# Tuning a nanobody against an antibiotic biosynthesis monooxygenase

The target is an antibiotic biosynthesis monooxygenase from Pseudomonadota.

Target sequence, possibly a single domain: MTLHAFATITPKPAHFDDARAAICNIVQRTRDETGCLAFNLLENRDQGTLHLSENWADRPALDAHYAKDYTKEVFAQYEDWLAEPVAITFMQAVEVA

Starting nanobody, numbered sequentially along the chain: EVQLVESGGGLVQPGGSLRLSCAASGFLSDFNAVAWYRQAPGKGRELVAGIILEVIFLYADSVKGRFTISRDNAKNTLYLQMNSLRPEDTAVYYCAADYGFLGDVENQDHWGQGTLVTVSS

Here is the predicted structure of the unmutated complex.
């Protein structure tokens, strides 16, 4: 079953560009992972937030992404850079006829 | 072998608060994900809240703004602060830990025995 996820990242203002760059550096590698169907980084500078819109083929694909050293490194850096924890929401596709 | 033991359940009136604790015999930091699940009478287990990779927090829509998950790595303990409790929050609450990602009850590597929360006037 495919997974649709939306993440909200709220960096400390002084670290917005740091947090943005850390994700930018992994976008292409993430898109190249087996089972990554979509991985889109979005920003809202007025609100000071970054967002990820993600689509994964199945649970094993998502698990493998979180096991990657480059993914773990991003979230290790985020421990010092975030104003709030990263929030993830899982969603269902709405079928349109 | 990691063992998880929940505590802090009980009877509380609607609008009240409880704090659940989950003590681990092994290191919680060894797991990618730690979470609270609940099972209401006659229903399946559902995710309530989780922490992934220390910095990613998930909440079920039904508890957002009312419940707060946290952890204390020095005490090797996971917490769930439950505020503004409602009768529909009545359930057995379980602590879980997993080497992968959260969401699927069938994929959790370790479960606690559960602690009962009853919200009743």
């Amino acid at each position: 079953m495919t997974l649709h996820a939306f993440a909200t990242i709220t960096p400390k203002p002084a670290h917005f560009d740091d947090a943005r760059a850390a994700i930018c550096n992994i976008v292409q590698r993430t898109r190249d992972e087996t089972g990554c169907l979509a991985f889109n980084l979005l920003e809202n500078r007025d609100q000071g937030t970054l967002h990820l819109s993600e689509n994964w083929a199945d649970r094993p694909a998502l698990d493998a992404h979180y096991a990657k050293d480059y993914t773990k490194e991003v979230f290790a850096q985020y421990e010092d850079w975030l104003a709030e924890p990263v929030a993830i929401t899982f969603m269902q596709a709405v079928e349109v006829a | 072998e990691v063992q998880l033991v929940e505590s802090g359940g009980g009877l509380v009136q609607p609008g009240g608060s409880l704090r659940l604790s989950c003590a681990a015999s092994g290191f919680l930091s060894d797991f990618n994900a730690v979470a609270w699940y609940r099972q209401a009478p006659g229903k399946g287990r559902e995710l309530v809240a989780g922490i992934i990779l220390e910095v990613i927090f998930l909440y079920a829509d039904s508890v957002k703004g009312r419940f707060t998950i946290s952890r204390d790595n020095a005490k090797n303990t996971l917490y769930l602060q439950m505020n503004s409790l409602r009768p529909e929050d009545t359930a057995v609450y379980y602590c879980a830990a997993d080497y992968g990602f959260l969401g699927d009850v069938e994929n959790q590597d370790h479960w606690g025995q559960g602690t009962l929360v009853t919200v009743s006037s």

All structures and outcomes here are computed by a structural model, so they are plausible predictions that no measurement has verified.

## CDR2 and CDR3 beside the target's helices

What happens when E54K reverses a charge in the binder's CDR2 loop? The edit is predicted to improve binding. Both glutamate and lysine only graze the target's helical E79, so the benefit may come from replacing repulsion between like charges with a loose attraction. Elsewhere, binder L53 gains contact with target K72, and binder G103 forms a backbone hydrogen bond to target D63. This candidate becomes the template, the best design so far, on which further edits are made.

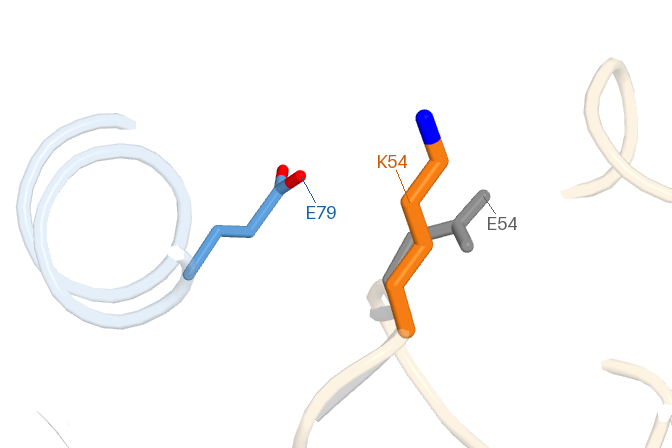
E54K beside target E79, with the old side chain in gray, the new one in orange and the target in blue. Only one of the repeated predictions is pictured each time, with dashes for its possible hydrogen bonds; the text counts only contacts that most of the models share.

Can leucine stand in for an aromatic ring in CDR3, as in F101L? This candidate ranks worse, and F101 stays. Phenylalanine rests against target Y66, A67 and K72, whereas leucine meets D63 and Y66. The binder also loses the contact of I52 with target Y66, that of L53 with target K72, and the G103 hydrogen bond, suggesting that the smaller side chain unsettles both loops.

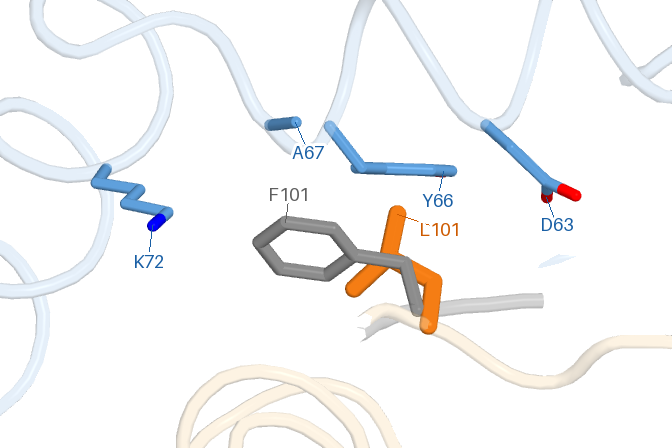
F101L with target D63, Y66, A67 and K72.

Does shortening an acidic CDR3 side chain with E106D matter? The ranking hardly moves, so the template is kept. Neither residue touches the target consistently, and the charge is the same. Binder L53 slips away from target K72 at no evident cost.

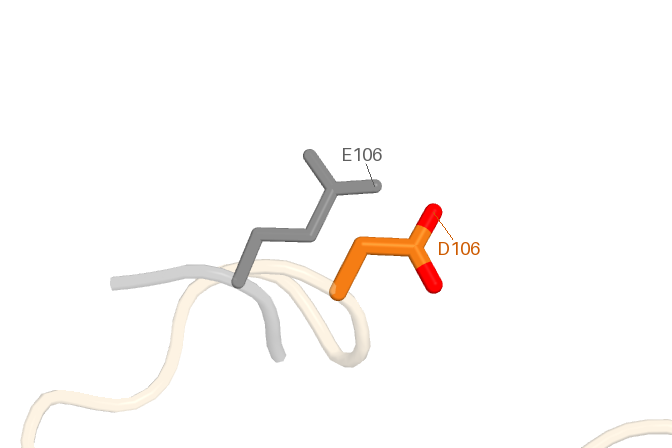
E106D, with no target residue near enough to draw.

What if F101R puts a long, positive side chain in place of the ring? The modelled interaction is about as strong as before, and the edit is not adopted. Arginine trades target Y66, A67 and K72 for the acidic D63, and the binder's G103 hydrogen bond disappears. Meanwhile, binder K54 settles against target E79 in a salt bridge, and binder V55 reaches target L82. These additions, absent with leucine, may offset the losses.

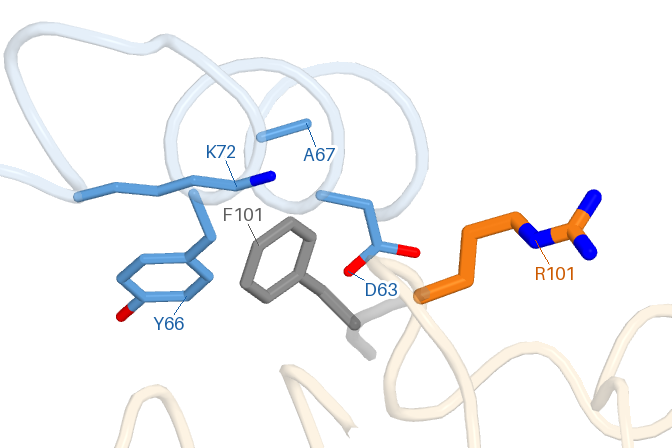
F101R with target D63, Y66, A67 and K72.

## Where the target's helices meet its strand

How does CDR2 respond to a large aromatic side chain in L53W? The predicted loss is large, so leucine remains. L53 lies against target K72 and F75, where it can cover the lysine's hydrocarbon stem and the phenyl ring. With tryptophan, the model cannot place the binder reliably. Crowding is a possible cause, but there are no trustworthy new contacts to inspect.

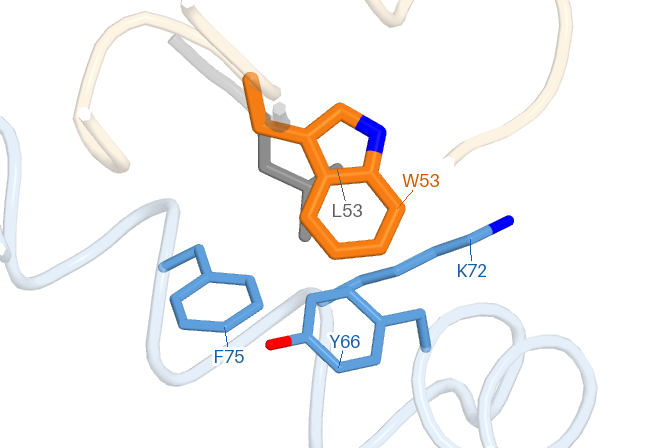
L53W with target Y66, K72 and F75.

What does F57M, which swaps a CDR2 ring for a flexible chain, do? It leaves predicted binding essentially unchanged, and the template stands. Both residues lean on target P85 and form backbone hydrogen bonds with the backbone of target V86 and I88. Such strand pairing uses main-chain atoms, which may explain the tolerance, even though binder L53 loses target K72 and binder G103 loses target D63.

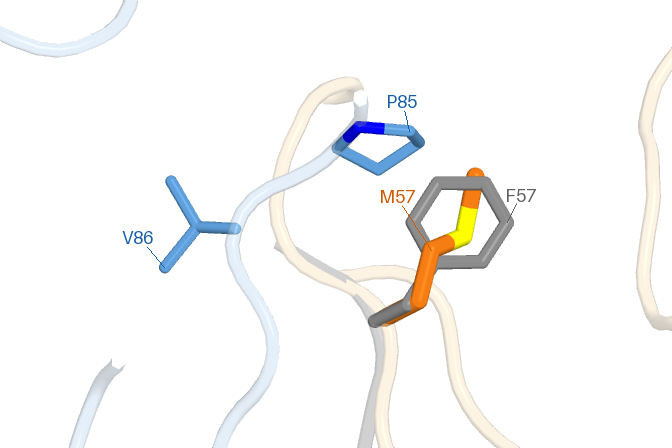
F57M beside target P85 and V86.

Is isoleucine interchangeable with leucine in L53I? The candidate ranks far worse and is set aside. Leucine's contacts with target K72 and F75 give way to a complex with no dependable arrangement. The two residues are the same size, so bulk cannot explain both this result and that of tryptophan. Isoleucine branches closer to the backbone, which suggests that the position is sensitive to shape.

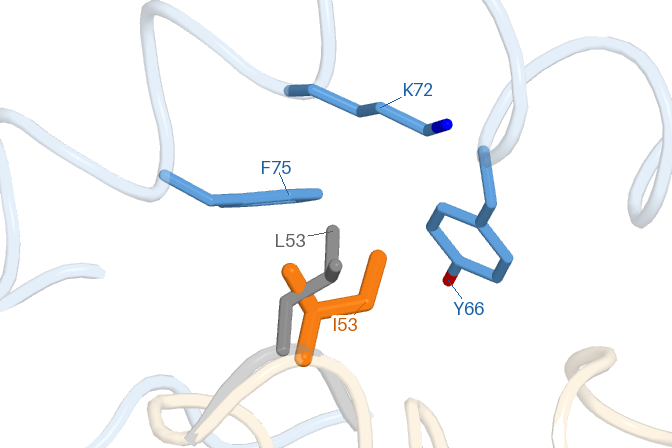
L53I with target Y66, K72 and F75.

What follows when V55Y enlarges a small CDR2 residue? The modelled interaction gets much weaker, and valine is retained. V55 nestles among the target's helical F75, Y78 and E79 while its backbone bonds to that of target V86. Tyrosine yields no reliable placement, perhaps because a residue tethered by its backbone has little freedom to make room for a ring.

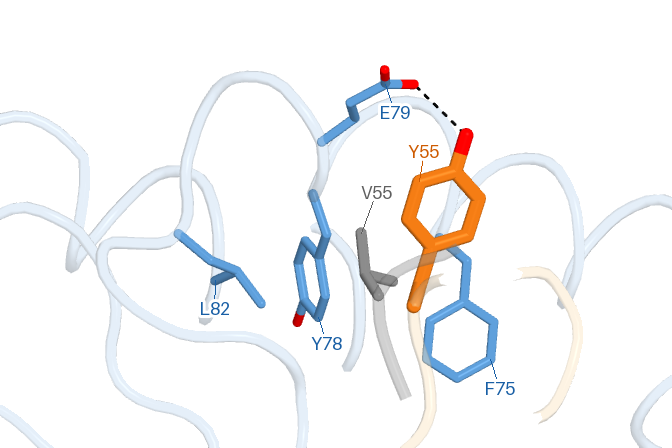
V55Y among target F75, Y78, E79 and L82.

Does adding a small polar side chain to CDR3 with G103S change anything? There is no clear predicted gain or loss, so glycine stays. Its backbone hydrogen bond to target D63 is replaced by serine's glancing contact with target R59 and D63. That bond therefore seems dispensable.

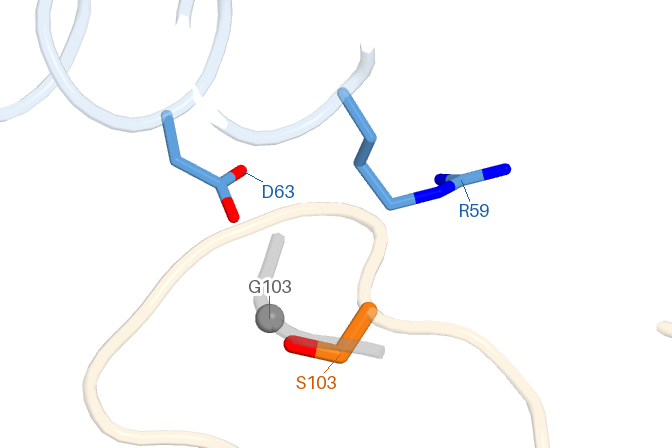
G103S near target R59 and D63.

What about stiffening CDR2 with I52P? This edit is predicted to impair binding severely and is dropped. Isoleucine touches target Y66, while the proline candidate has no convincing position on the target. Proline restricts backbone angles and lacks an amide hydrogen, so it may distort the stretch that presents the next several binder residues.

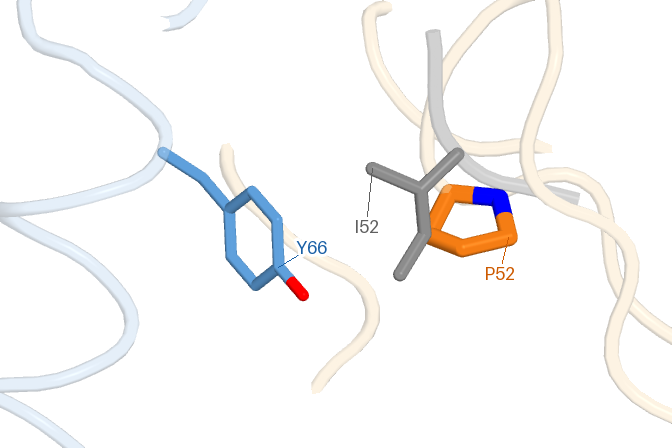
I52P beside target Y66.

Does moving a side-chain branch matter further along CDR2, in L58I? This candidate ranks level with the template, which is kept. Leucine sits against I88 on the target's strand, whereas isoleucine only brushes I88 and F90. The links from binder L53 to target K72 and from binder G103 to target D63 also lapse. Close packing at position 58 appears to matter little.

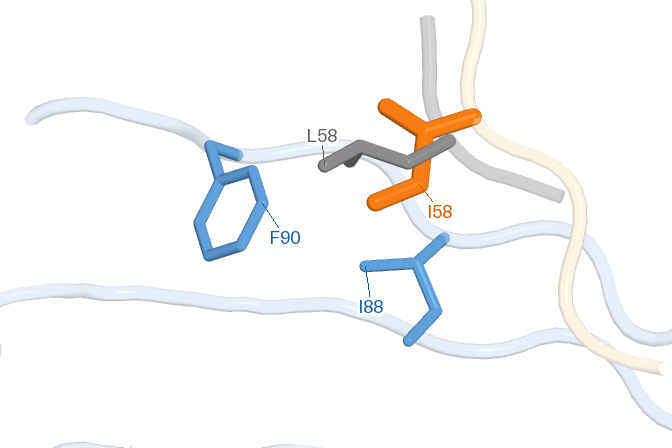
L58I near target I88 and F90.

How does the extra hydrophobic surface of I56W fare in CDR2? It brings a large predicted loss, and isoleucine stays. I56 spans Y66 and F75 on the target's helices and V86 and I88 on its strand. The model finds no credible docking for the tryptophan candidate, plausibly because isoleucine already fills this largely nonpolar space.

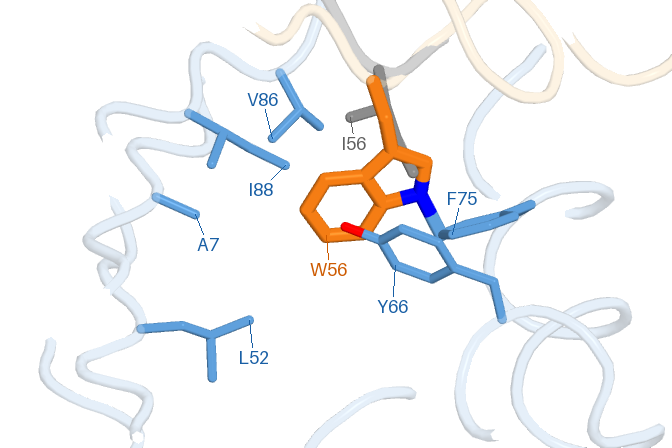
I56W among target A7, L52, Y66, F75, V86 and I88.

What does a smaller, more polar ring do in F57H? The modelled interaction gets stronger, and H57 joins K54 in the template. Histidine keeps the contact with target P85 and the backbone pairing with target V86 and I88. Binder V55 now reaches target L82, while binder L53 and G103 let go of target K72 and D63, respectively. Histidine's own contacts do not explain the gain, though better seating of V55 might contribute.

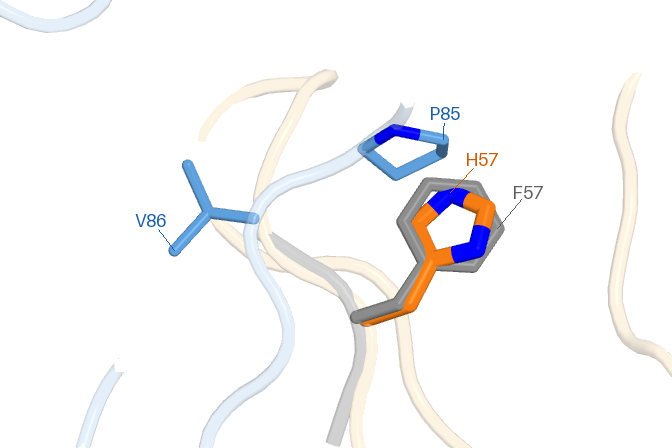
F57H beside target P85 and V86.

Can threonine, also polar, take over in H57T? The result is a predicted loss, so histidine is carried forward. Contacts with target P85, V86 and I88 persist, but binder V55 no longer reaches target L82. Of the residues tried at position 57, only histidine brings that neighbouring contact, hinting that its effect on the loop matters more than polarity alone.

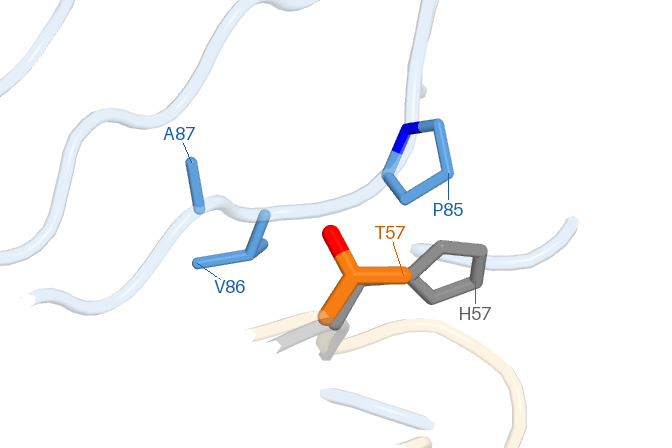
H57T beside target P85, V86 and A87.

## In and around the contact patch

Does E106D behave differently now that the template carries H57? Once again the ranking is about the same, and glutamate is kept. Neither acidic side chain makes lasting contact with the target, and nothing shifts elsewhere in the interface.

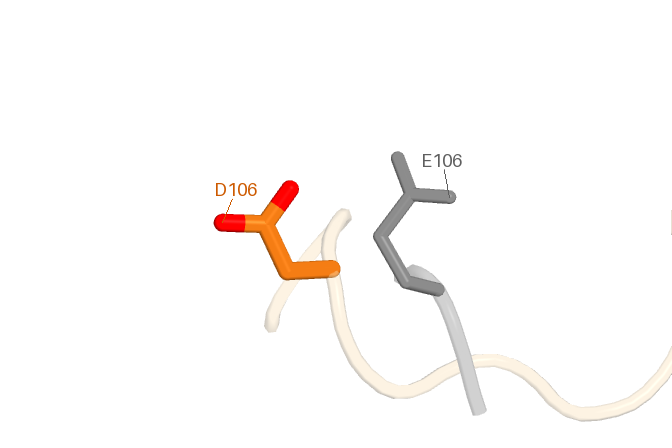
E106D, with no target residue within drawing range.

How does this template take tryptophan in V55W? The candidate ranks far worse and is discarded. Valine here fits against target F75, E79 and L82 and pairs its backbone with target V86, whereas tryptophan leaves the binder's placement uncertain. Together with tyrosine, this points to a site too tight for large aromatic rings.

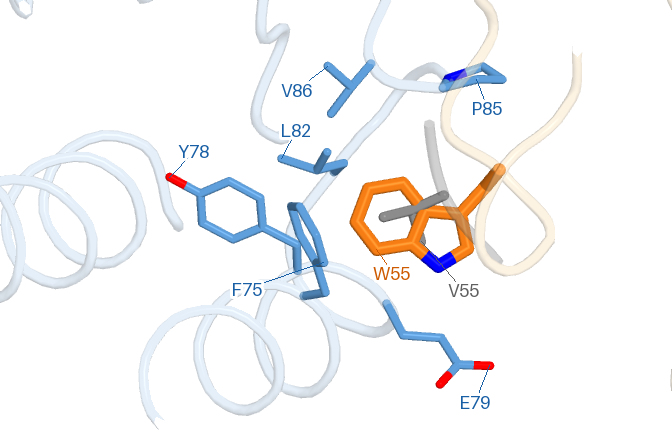
V55W among target F75, Y78, E79, L82, P85 and V86.

What does adding a hydroxyl group in CDR1 with F31Y do? Predicted binding holds steady, and the template is unchanged. Neither ring engages the target consistently, so the hydroxyl probably has no partner across the interface.

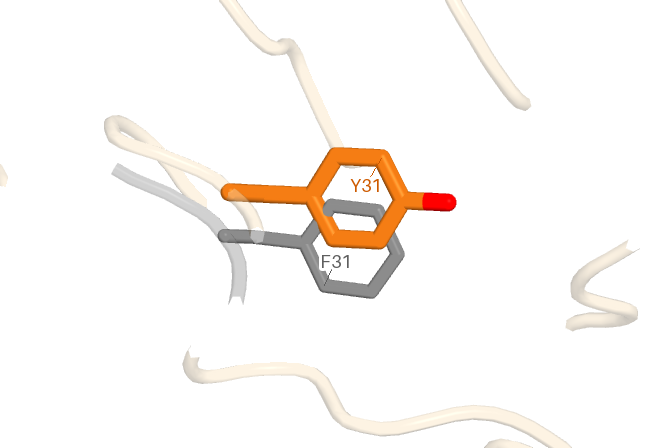
F31Y, with no target residue close enough to show.

What happens when Q108I replaces a polar CDR3 residue with a hydrophobic one? The predicted gain is large, and I108 enters the template. Neither glutamine nor isoleucine has a stable target contact, so direct packing does not explain it. Elsewhere, binder L53 regains target K72, the backbone of binder F101 forms a hydrogen bond to target R59, and binder L58 leaves target I88. Isoleucine may favor a CDR3 shape that presents other residues better, but that is an inference.

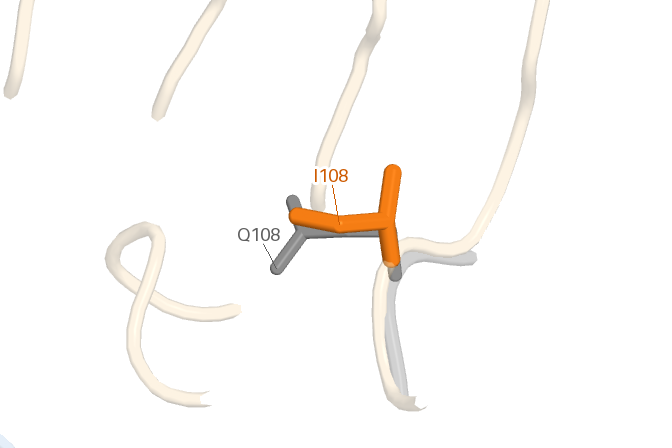
Q108I, with no target residue near enough to appear.

Can a phenyl ring serve in CDR2 through L53F? The edit is predicted to impair binding, so leucine stays. Both side chains touch target Y66, K72 and F75, but with phenylalanine, binder I52 loses target Y66 and binder K54 loses target E79. The ring seems to fit at its neighbours' expense, consistent with the shape sensitivity suggested by tryptophan and isoleucine.

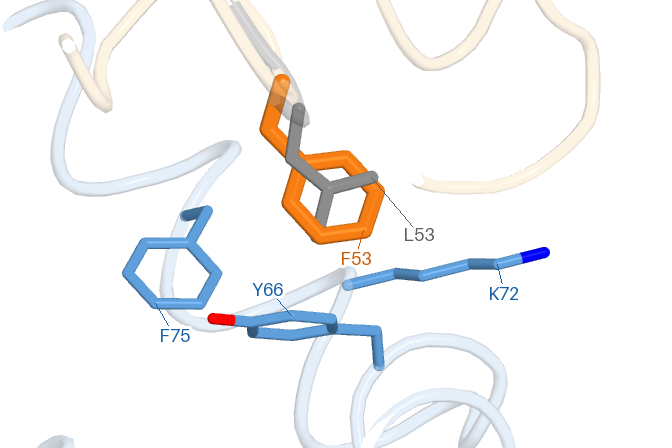
L53F with target Y66, K72 and F75.

## The whole interface

The best design overall carries E54K, F57H and Q108I. It ranks far better than the starting nanobody, and its interface is predicted with confidence.

Its sequence: EVQLVESGGGLVQPGGSLRLSCAASGFLSDFNAVAWYRQAPGKGRELVAGIILKVIHLYADSVKGRFTISRDNAKNTLYLQMNSLRPEDTAVYYCAADYGFLGDVENIDHWGQGTLVTVSS

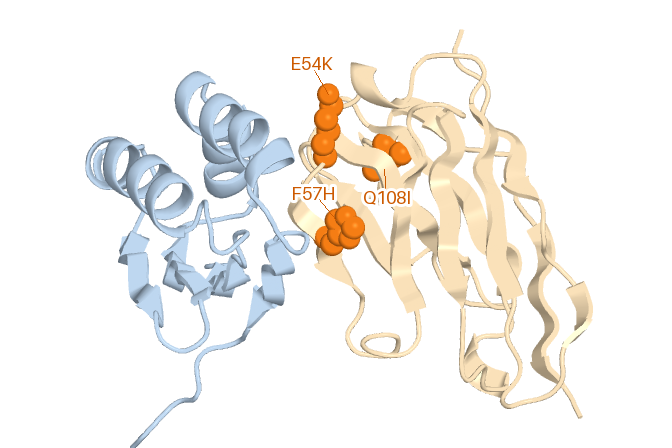
The final complex, with the target in pale blue, the binder in pale orange and the side chains changed by E54K, F57H and Q108I as orange spheres.

The predictions favor a binder whose CDR2 pairs its backbone, at positions 55 and 57, with target V86 and I88, while presenting aliphatic side chains to the surface around target Y66 and F75. Binder I52, L53, V55 and I56 form this core. Leucine outranks every alternative tried at 53, lysine is preferred to glutamate at 54 beside the target's acidic E79, and histidine does best among the residues tried at 57. In the binder's framework, K64 adds a hydrogen bond to target T89, though no candidate tests its importance.

In CDR3, the predictions favor phenylalanine or arginine over leucine at 101, and isoleucine over glutamine at 108, even without direct contact there. The conservative edits at binder positions 31, 58, 103 and 106 make little difference. The changes to avoid, on these predictions, are those likely to crowd or reshape the CDR2 core: proline at 52, isoleucine at 53, and large aromatic side chains at 53, 55 or 56.